Researcher: The target is a MerR family transcriptional regulator from Paenibacillus albiflavus: MGKEMDQMRIGEFICKAGATKDTIRHYEDLGLIQSKQANGTRRYTDKHLEDYEVIQELKGYGLKLKDIQLIFAMKNNYGCGNSELIKEAHDSLKLQLDVLSKEEEELRNRRIKLEELVRSMHELHN

The starting antibody Fv, numbered sequentially along its heavy (H:) and light (L:) chains, is: VH: QVQLVESGGGVVQPGRSLRLSCAASGFTVSDYNMHWVRQAPGKGLEWVALIKRLKGRKYYADSVKGRFTISRDNSKNTVYLQVNTLRAEDTALYYCAREAGGVLNFFFRYLEYWGQGTLVTVSS VL: QSVLTQPPSVSAAPGQMVTISCSGSSSDIGRSGMSWYQHLPGTAPKLLIYDNSKRPSGIPDRFSGSKSGTSVTLGITGLQTGDEADYYCGTLEKDRQVWVFGGGTKLTVL

Computed backbone of the complex, before any changes:
Amino acid sequence: MGKEMDQMRIGEFICKAGATKDTIRHYEDLGLIQSKQANGTRRYTDKHLEDYEVIQELKGYGLKLKDIQLIFAMKNNYGCGNSELIKEAHDSLKLQLDVLSKEEEELRNRRIKLEELVRSMHELHN
Amino acid sequence: QVQLVESGGGVVQPGRSLRLSCAASGFTVSDYNMHWVRQAPGKGLEWVALIKRLKGRKYYADSVKGRFTISRDNSKNTVYLQVNTLRAEDTALYYCAREAGGVLNFFFRYLEYWGQGTLVTVSS
Amino acid sequence: QSVLTQPPSVSAAPGQMVTISCSGSSSDIGRSGMSWYQHLPGTAPKLLIYDNSKRPSGIPDRFSGSKSGTSVTLGITGLQTGDEADYYCGTLEKDRQVWVFGGGTKLTVL
């Protein structure tokens, strides 16, 4: 009963989410957003807004959509707070943290090399 | 340390308005979902309102929709509840609460830290 | 708004055990994660249990939570006079950002 009162059509949903229609269709195809049907039209709830924001945050950390799909599938099957869900999410985030740490080190090394070059060019200019 | 301090309560006549404040310290208020929960005399806890972390989407209990407005001022690290058109049934102790943070809300949701509350008495 | 039903009161002697039930209308109760709050009048409510059964740091293991069928249960063993308080279950209503609390249970330690 209460579920019907907060439903949105795609236009309102993408406006509130700050999303494109193509992105939402893509997430629906991947099962990340499972819209509801009402008389042949797709409907979206506040839960779908929350899910979209979580997807965007995980993507922002660099998680691949495949990993995000697994996490969402486990939540749908096992519910909030499941130990295996938390472990899978932790492992995925830890792996991505290690990737980012390695990329940060590479970027730092490149910056140091460029600083040395800029210093050398400055000395030639004088 | 996380701390929440509510203020702005008082005794007011029906139909009047108040602005309740929740000053937060030990964390950045916009990084967390922030709630108002109230307790009328002799009654249980009643959830009132939520402002979401980051973008600040707002949600209200049906009992207060259209009369109450939750907001925040990130420069003051403070959450507000504007309580308008007050009725006798709005008499309550109003608590501010911080939900457990960040992406962890995907995994579990609970109200981790609470303030001491601020009393609103609507007296005719 | 969904209804969470708690007994209005429970009582037991110091050192004994009590349980407090929180019942919903379906077996989906606690799927969003039930939390339990201890409330001593004149103080801030205090989180005891989250996600049906998990304890935050600093909560003694004599407080426990479990889920069975259409209810979630708070267990308190080794009762102390300081446990005399009101106890609330609370959860997010499925598919919404609307929170709901049970009506509360007054625990009296005799």
């Amino acid at each position: 009963m209460g579920k019907e009162m907060d439903q949105m059509r795609i236009g309102e949903f993408i406006c509130k989410a700050g999303a494109t229609k193509d992105t939402i269709r893509h997430y629906e195809d991947l099962g990340l957003i499972q819209s509801k049907q009402a008389n042949g039209t797709r409907r979206y709830t506040d839960k779908h807004l929350e899910d979209y924001e979580v997807i965007q945050e995980l993507k922002g950390y660099g998680l691949k959509l495949k990993d995000i799909q697994l996490i969402f599938a486990m939540k749908n099957n096992y519910g909030c707070g499941n130990s295996e869900l938390i472990k899978e999410a932790h492992d995925s985030l830890k792996l991505q943290l290690d990737v980012l740490s390695k990329e940060e080190e590479e970027l730092r090394n490149r910056r140091i090399k460029l600083e040395e070059l800029v210093r050398s060019m400055h000395e030639l200019h004088n | 340390q996380v701390q929440l301090v509510e203020s702005g309560g008082g005794v007011v006549q029906p139909g009047r308005s108040l602005r309740l404040s929740c000053a937060a310290s030990g964390f950045t208020v916009s990084d967390y979902n922030m709630h108002w929960v109230r307790q009328a005399p002799g009654k249980g806890l009643e959830w009132v309102a939520l402002i979401k972390r980051l973008k600040g989407r707002k949600y209200y209990a049906d009992s207060v929709k259209g009369r109450f407005t939750i907001s925040r001022d990130n420069s003051k690290n403070t959450v507000y509840l504007q309580v308008n058109t007050l009725r006798a049934e709005d008499t309550a102790l109003y608590y501010c609460a911080r939900e457990a943070g960040g992406v962890l809300n995907f995994f579990f949701r609970y109200l981790e830290y609470w303030g001491q509350g601020t009393l609103v008495t609507v007296s005719s | 708004q969904s209804v969470l039903t708690q007994p209005p009161s429970v009582s037991a002697a110091p050192g004994q055990m009590v349980t407090i039930s929180c019942s919903g209308s379906s077996s989906d109760i606690g799927r969003s994660g039930m939390s339990w709050y201890q409330h001593l009048p004149g103080t801030a409510p205090k989180l005891l249990i989250y996600d049906n059964s998990k304890r935050p740091s600093g909560i003694p293991d004599r407080f426990s939570g479990s889920k069975s069928g259409t209810s979630v249960t708070l267990g308190i063993t080794g009762l102390q006079t300081g446990d005399e308080a009101d106890y609330y279950c609370g959860t997010l209503e499925k598919d919404r950002q609307v929170w709901v609390f049970g009506g509360g249970t007054k625990l009296t330690v005799l």

Modeller: Every structure and every gain, loss or tie here is computed rather than measured.

Researcher: Is binding to the target worse or better with L:K94S?

Modeller: Far better, by prediction. In CDR-L3, the lysine has no steady contact, while serine just grazes the target's K47. Neighbouring L:D95 gains backbone hydrogen bonds to target D46 and K47, and H:R57 gains one to K16, though H:F107 loses its bond to G81. Removing a long, positive side chain near K47 may let the loop settle closer. This candidate becomes the incumbent.

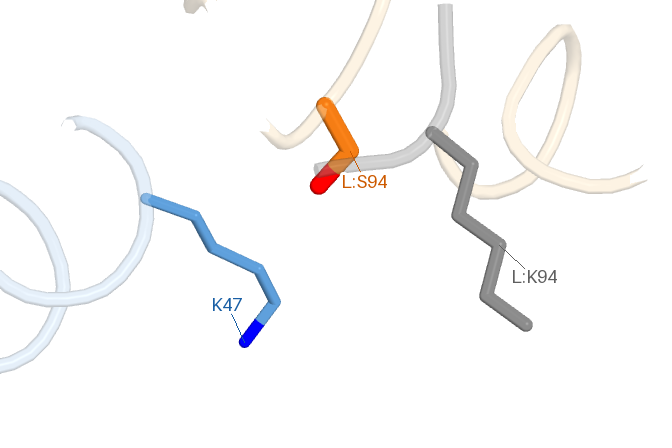
L:K94S beside K47, with the old side chain gray, the new one orange and target residues blue. The close-ups each come from a single predicted structure, whose polar contacts are dashed; some don't hold up in repeat predictions, and the text doesn't count them.

Researcher: Tell me what H:L54H+H:F107W+L:S32R+L:D95N does to affinity.

Modeller: It lowers predicted affinity, so the incumbent stays. L:R32 gains a salt bridge to E50, and H:H54 brushes E57. But tryptophan at H:107 leaves the hydrophobic L85, I86 and A89 for M74 and K75, and neutral L:N95 gives up the K36 salt bridge and both backbone bonds. Either change could outweigh the new charge pair.

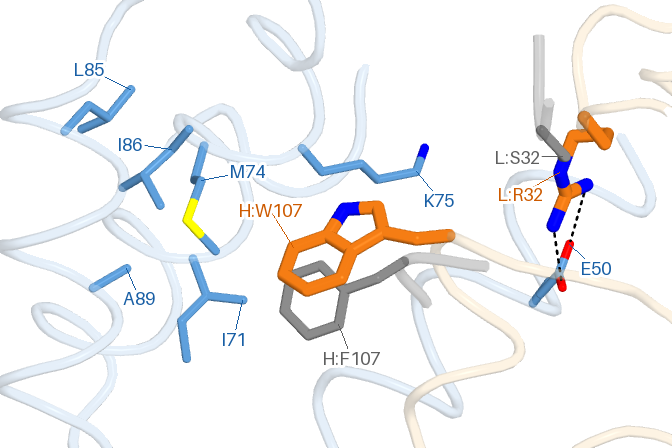
H:F107W and L:S32R with E50, I71, M74, K75, L85, I86 and A89.

Researcher: What's H:F107Y+L:D51S likely to do to binding?

Modeller: Likely nothing much. The tyrosine leaves the L85 patch, lies against M74 and K75, and hydrogen-bonds to the I71 backbone. L:51 trades faint contact with C80 and G81 for faint contact with Y78. The pose shifts, moving H:F108 from I86 to Y78. Gains and losses seem to cancel, and neither edit is kept.

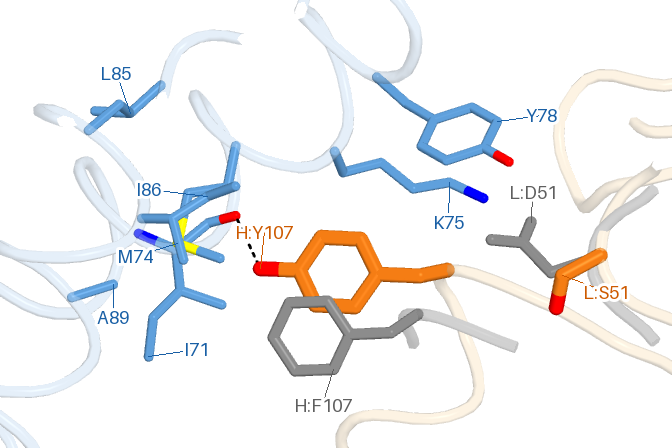
H:F107Y and L:D51S with I71, M74, K75, Y78, L85, I86 and A89.

Researcher: Is binding worse or better with L:D95G?

Modeller: Far worse in the prediction, so it is dropped. The aspartate pairs with K36, rests against T45 and makes backbone bonds to D46 and K47. Glycine holds none of these, and the adjacent L:R96 loses its salt bridge to D6. The aspartate probably supplies charge and steadies the loop, whereas glycine adds flexibility.

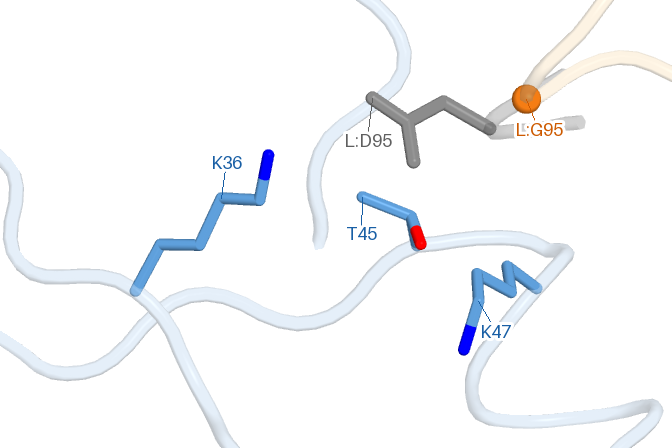
L:D95G with K36, T45 and K47.

Researcher: Tell me what H:Y59H+H:F107Y+L:R96D does to affinity.

Modeller: It lowers computed affinity sharply, and the incumbent stands. Histidine at H:59 keeps contact with D46 but loses the tyrosine's hydrogen bond to E50. Reversing the charge at L:96 breaks the D6 salt bridge, leaving aspartate against K47. H:Y107 again moves to M74 and K75 as the pose shifts. It was tolerated earlier alongside another edit, so suspicion falls on the other two.

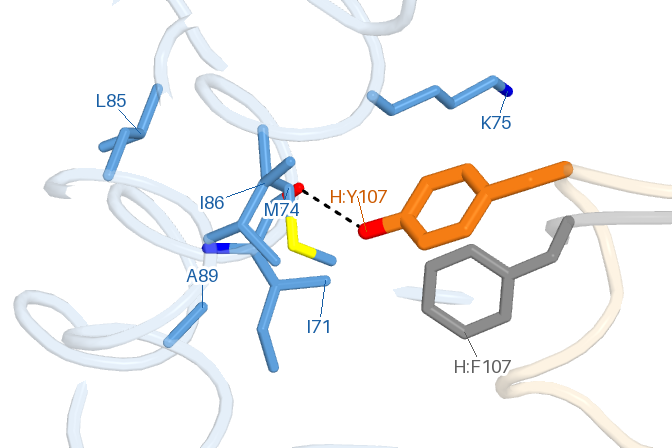
H:F107Y with I71, M74, K75, L85, I86 and A89.

Researcher: What's H:V103I+H:F106Y+H:L111F likely to do to binding?

Modeller: Likely enhance it. In CDR-H3, H:Y106 retains phenylalanine's contacts with V54, F72 and K75 and adds a hydrogen bond to D51. A ring tipped with a hydroxyl suits a greasy surface with an acidic rim, though the edits share the credit. H:I103 keeps L58 but loses E57, and H:111 has no steady contact either way. H:F107 slides from L85 and I86 toward M74. All three edits enter the incumbent.

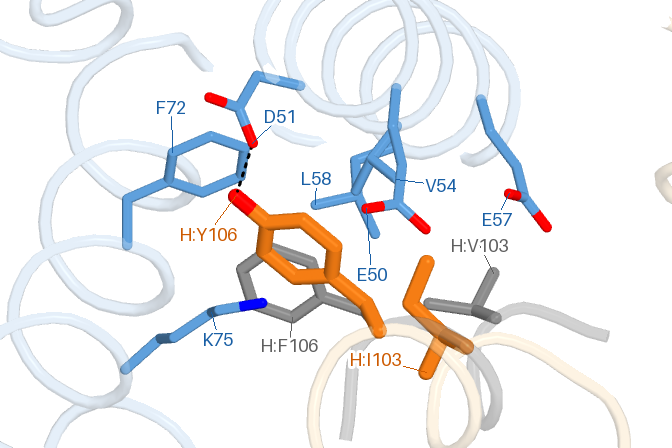
H:F106Y and H:V103I with E50, D51, V54, E57, L58, F72 and K75.

Researcher: Is binding worse or better with H:F108P?

Modeller: Worse, as modelled. The phenylalanine now lies against Y78, and proline makes no lasting contact. The pose shifts, and H:R57 loses its bond to K16 and its packing against E53. Proline restricts the backbone, so a reshaped loop may matter more than the missing ring. The incumbent stays.

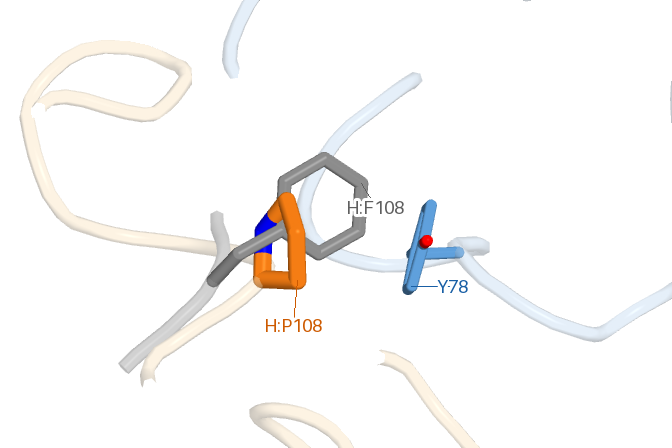
H:F108P with Y78.

Researcher: Tell me what H:R57D does to affinity.

Modeller: It lowers it in the prediction. This CDR-H2 arginine pairs with E53, lies along L49 and bonds to the K16 backbone. Aspartate loses all that and puts a negative charge beside E53, which probably repels it. H:K55 picks up a salt bridge to E53, apparently too little compensation. The arginine is retained.

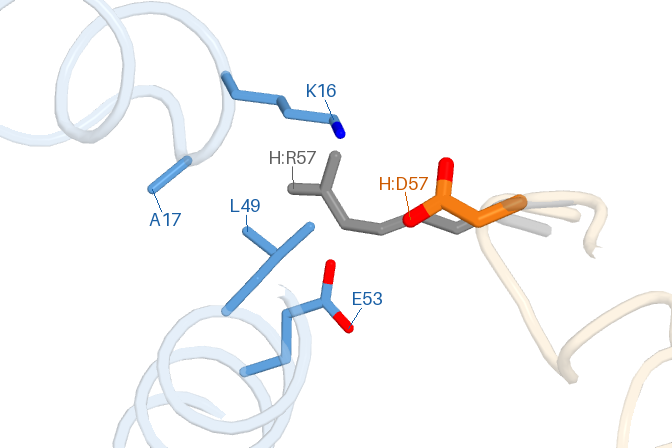
H:R57D with K16, A17, L49 and E53.

Researcher: What's H:K52R+H:F107R likely to do to binding?

Modeller: Likely diminish it, so neither is kept. H:R52 preserves the salt bridge to E50 and adds packing there. H:R107 abandons phenylalanine's contacts with I71, M74 and K75 to reach Y78 and bond to its backbone. Losing that largely nonpolar packing is the likelier cost, although L:D95 also loses a hydrogen bond to T45.

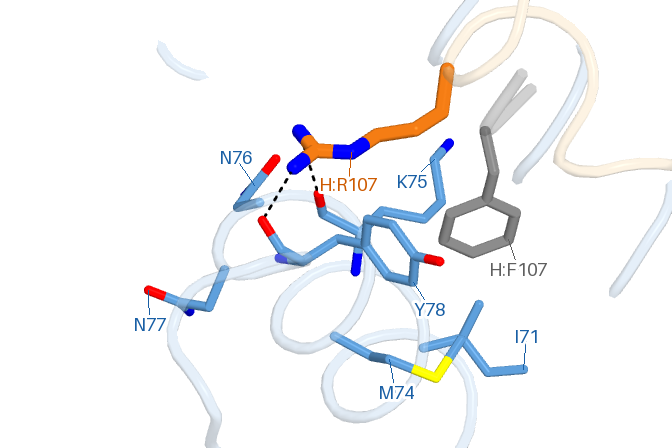
H:F107R with I71, M74, K75, N76, N77 and Y78.

Researcher: Is binding worse or better with H:Y106V+L:R96Y?

Modeller: Predicted to be far worse. Valine at H:106 reaches only V54, giving up D51, F72 and K75. L:Y96 touches K3 and D6 and bonds to the K3 backbone, but cannot form the arginine's salt bridge. Two likely anchors change together, so I can't divide the loss. The incumbent holds.

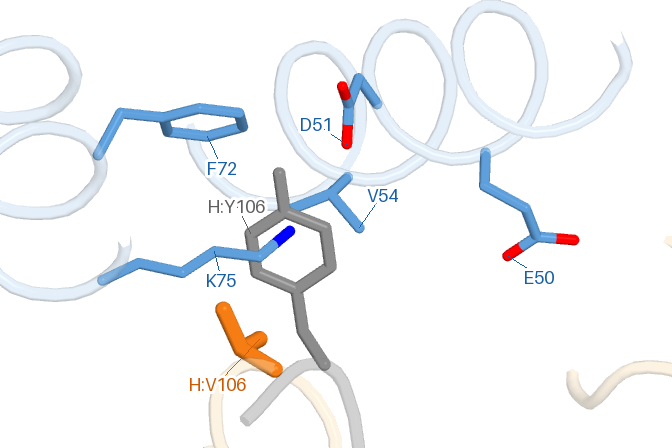
H:Y106V with E50, D51, V54, F72 and K75.

Researcher: Tell me what H:N105S+H:F108I+L:S26T+L:R31Y does to affinity.

Modeller: It raises predicted affinity, and all four carry forward. In CDR-L1, arginine at L:31 has no steady contact, whereas tyrosine leans on K47 and hydrogen-bonds to K75. A neutral ring plausibly suits those lysines better than another positive charge. H:108 switches from Y78 to I86, and H:F107 regains its backbone bond to G81. H:105 and L:26 stay off the target. No edit's share is isolated.

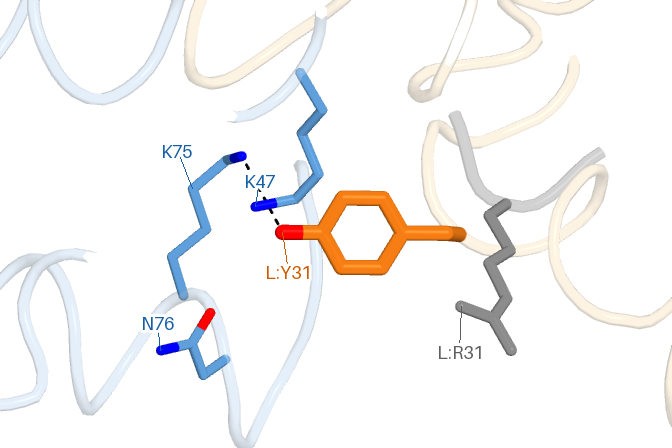
L:R31Y with K47, K75 and N76.

Researcher: What's H:I108Y likely to do to binding?

Modeller: Likely nothing, leaving the incumbent in place. Tyrosine loses isoleucine's contact with I86, and H:F107 lets go of G81, L85 and I86. In return, H:F107 settles against K75 and H:Y106 recovers a backbone bond there. The loop seems to have two comparable resting places.

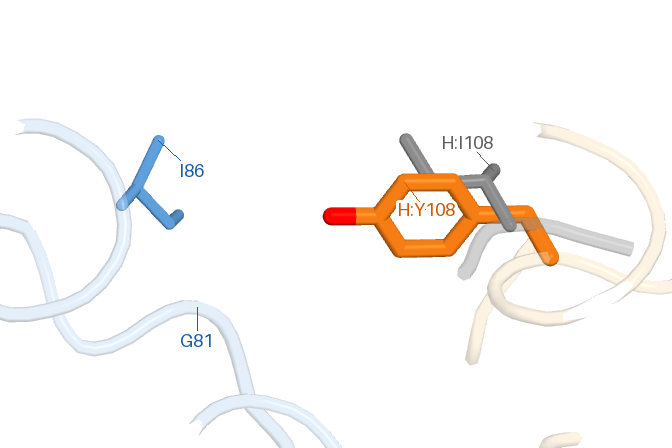
H:I108Y with G81 and I86.

Researcher: Is binding worse or better with H:L54E+H:I108T?

Modeller: Better, by prediction, making this the incumbent. H:54 loses its faint contact with E57, and threonine at H:108 leaves I86 and only skims C80, so their own contacts don't explain the gain. It may come from neighbours: H:Y106 regains its backbone bond to K75, H:R109 meets C80, and L:Y31 packs against K75.

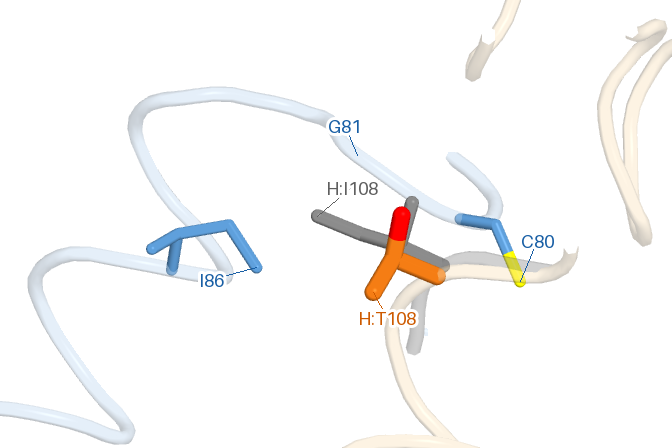
H:I108T with C80, G81 and I86.

Researcher: Tell me what H:G101H+H:Y106P+L:S32G+L:S94E does to affinity.

Modeller: It lowers modelled affinity greatly, and none is kept. Proline at H:106 retains only V54, losing E50, F72 and the bonds to D51 and K75. L:E94 still touches K47 but lacks the backbone bond serine makes by now. L:G32 loses a light touch on C80, H:101 stays out of contact, and the pose shifts. Losing the tyrosine is a plausible main cause, though untested alone.

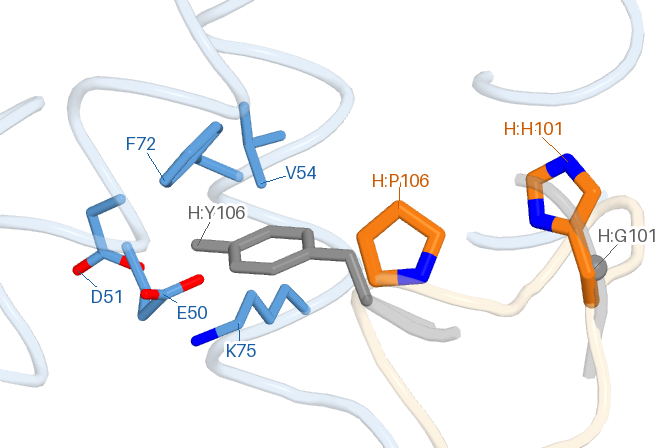
H:Y106P and H:G101H with E50, D51, V54, F72 and K75.

Researcher: Which design is best overall?

Modeller: The incumbent completed by H:L54E+H:I108T, predicted to bind far better than the start, with a confidently modelled interface: VH: QVQLVESGGGVVQPGRSLRLSCAASGFTVSDYNMHWVRQAPGKGLEWVALIKREKGRKYYADSVKGRFTISRDNSKNTVYLQVNTLRAEDTALYYCAREAGGILSYFTRYFEYWGQGTLVTVSS VL: QSVLTQPPSVSAAPGQMVTISCSGSTSDIGYSGMSWYQHLPGTAPKLLIYDNSKRPSGIPDRFSGSKSGTSVTLGITGLQTGDEADYYCGTLESDRQVWVFGGGTKLTVL

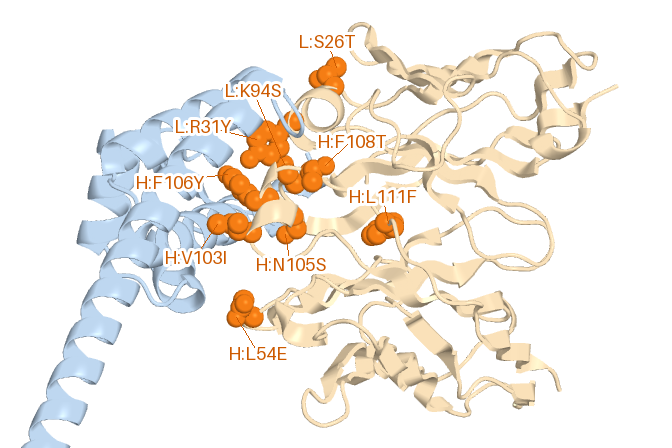
The final complex, target pale blue and binder pale orange, with side chains that differ from the start as orange spheres.

Researcher: What does this target want from a binder?

Modeller: The predictions favor positive side chains at H:52, H:53 and H:57, facing the acidic E50, E57 and E53. They favor hydrophobic CDR-H3 contacts: isoleucine at H:103 on V54 and L58, tyrosine at H:106 spanning V54, F72 and D51, and phenylalanine at H:107 on I71, L85 and A89. H:108 tolerates several side chains. On the light chain, they favor tyrosine at L:31 against K47 and K75, a small serine at L:94, aspartate at L:95 for K36 and arginine at L:96 for D6.

They disfavor a negative charge at H:57, glycine at L:95 and proline at H:108. Shrinking H:106, replacing L:R96, or putting tryptophan or arginine at H:107 also looks unfavorable, though that evidence comes only from combined edits.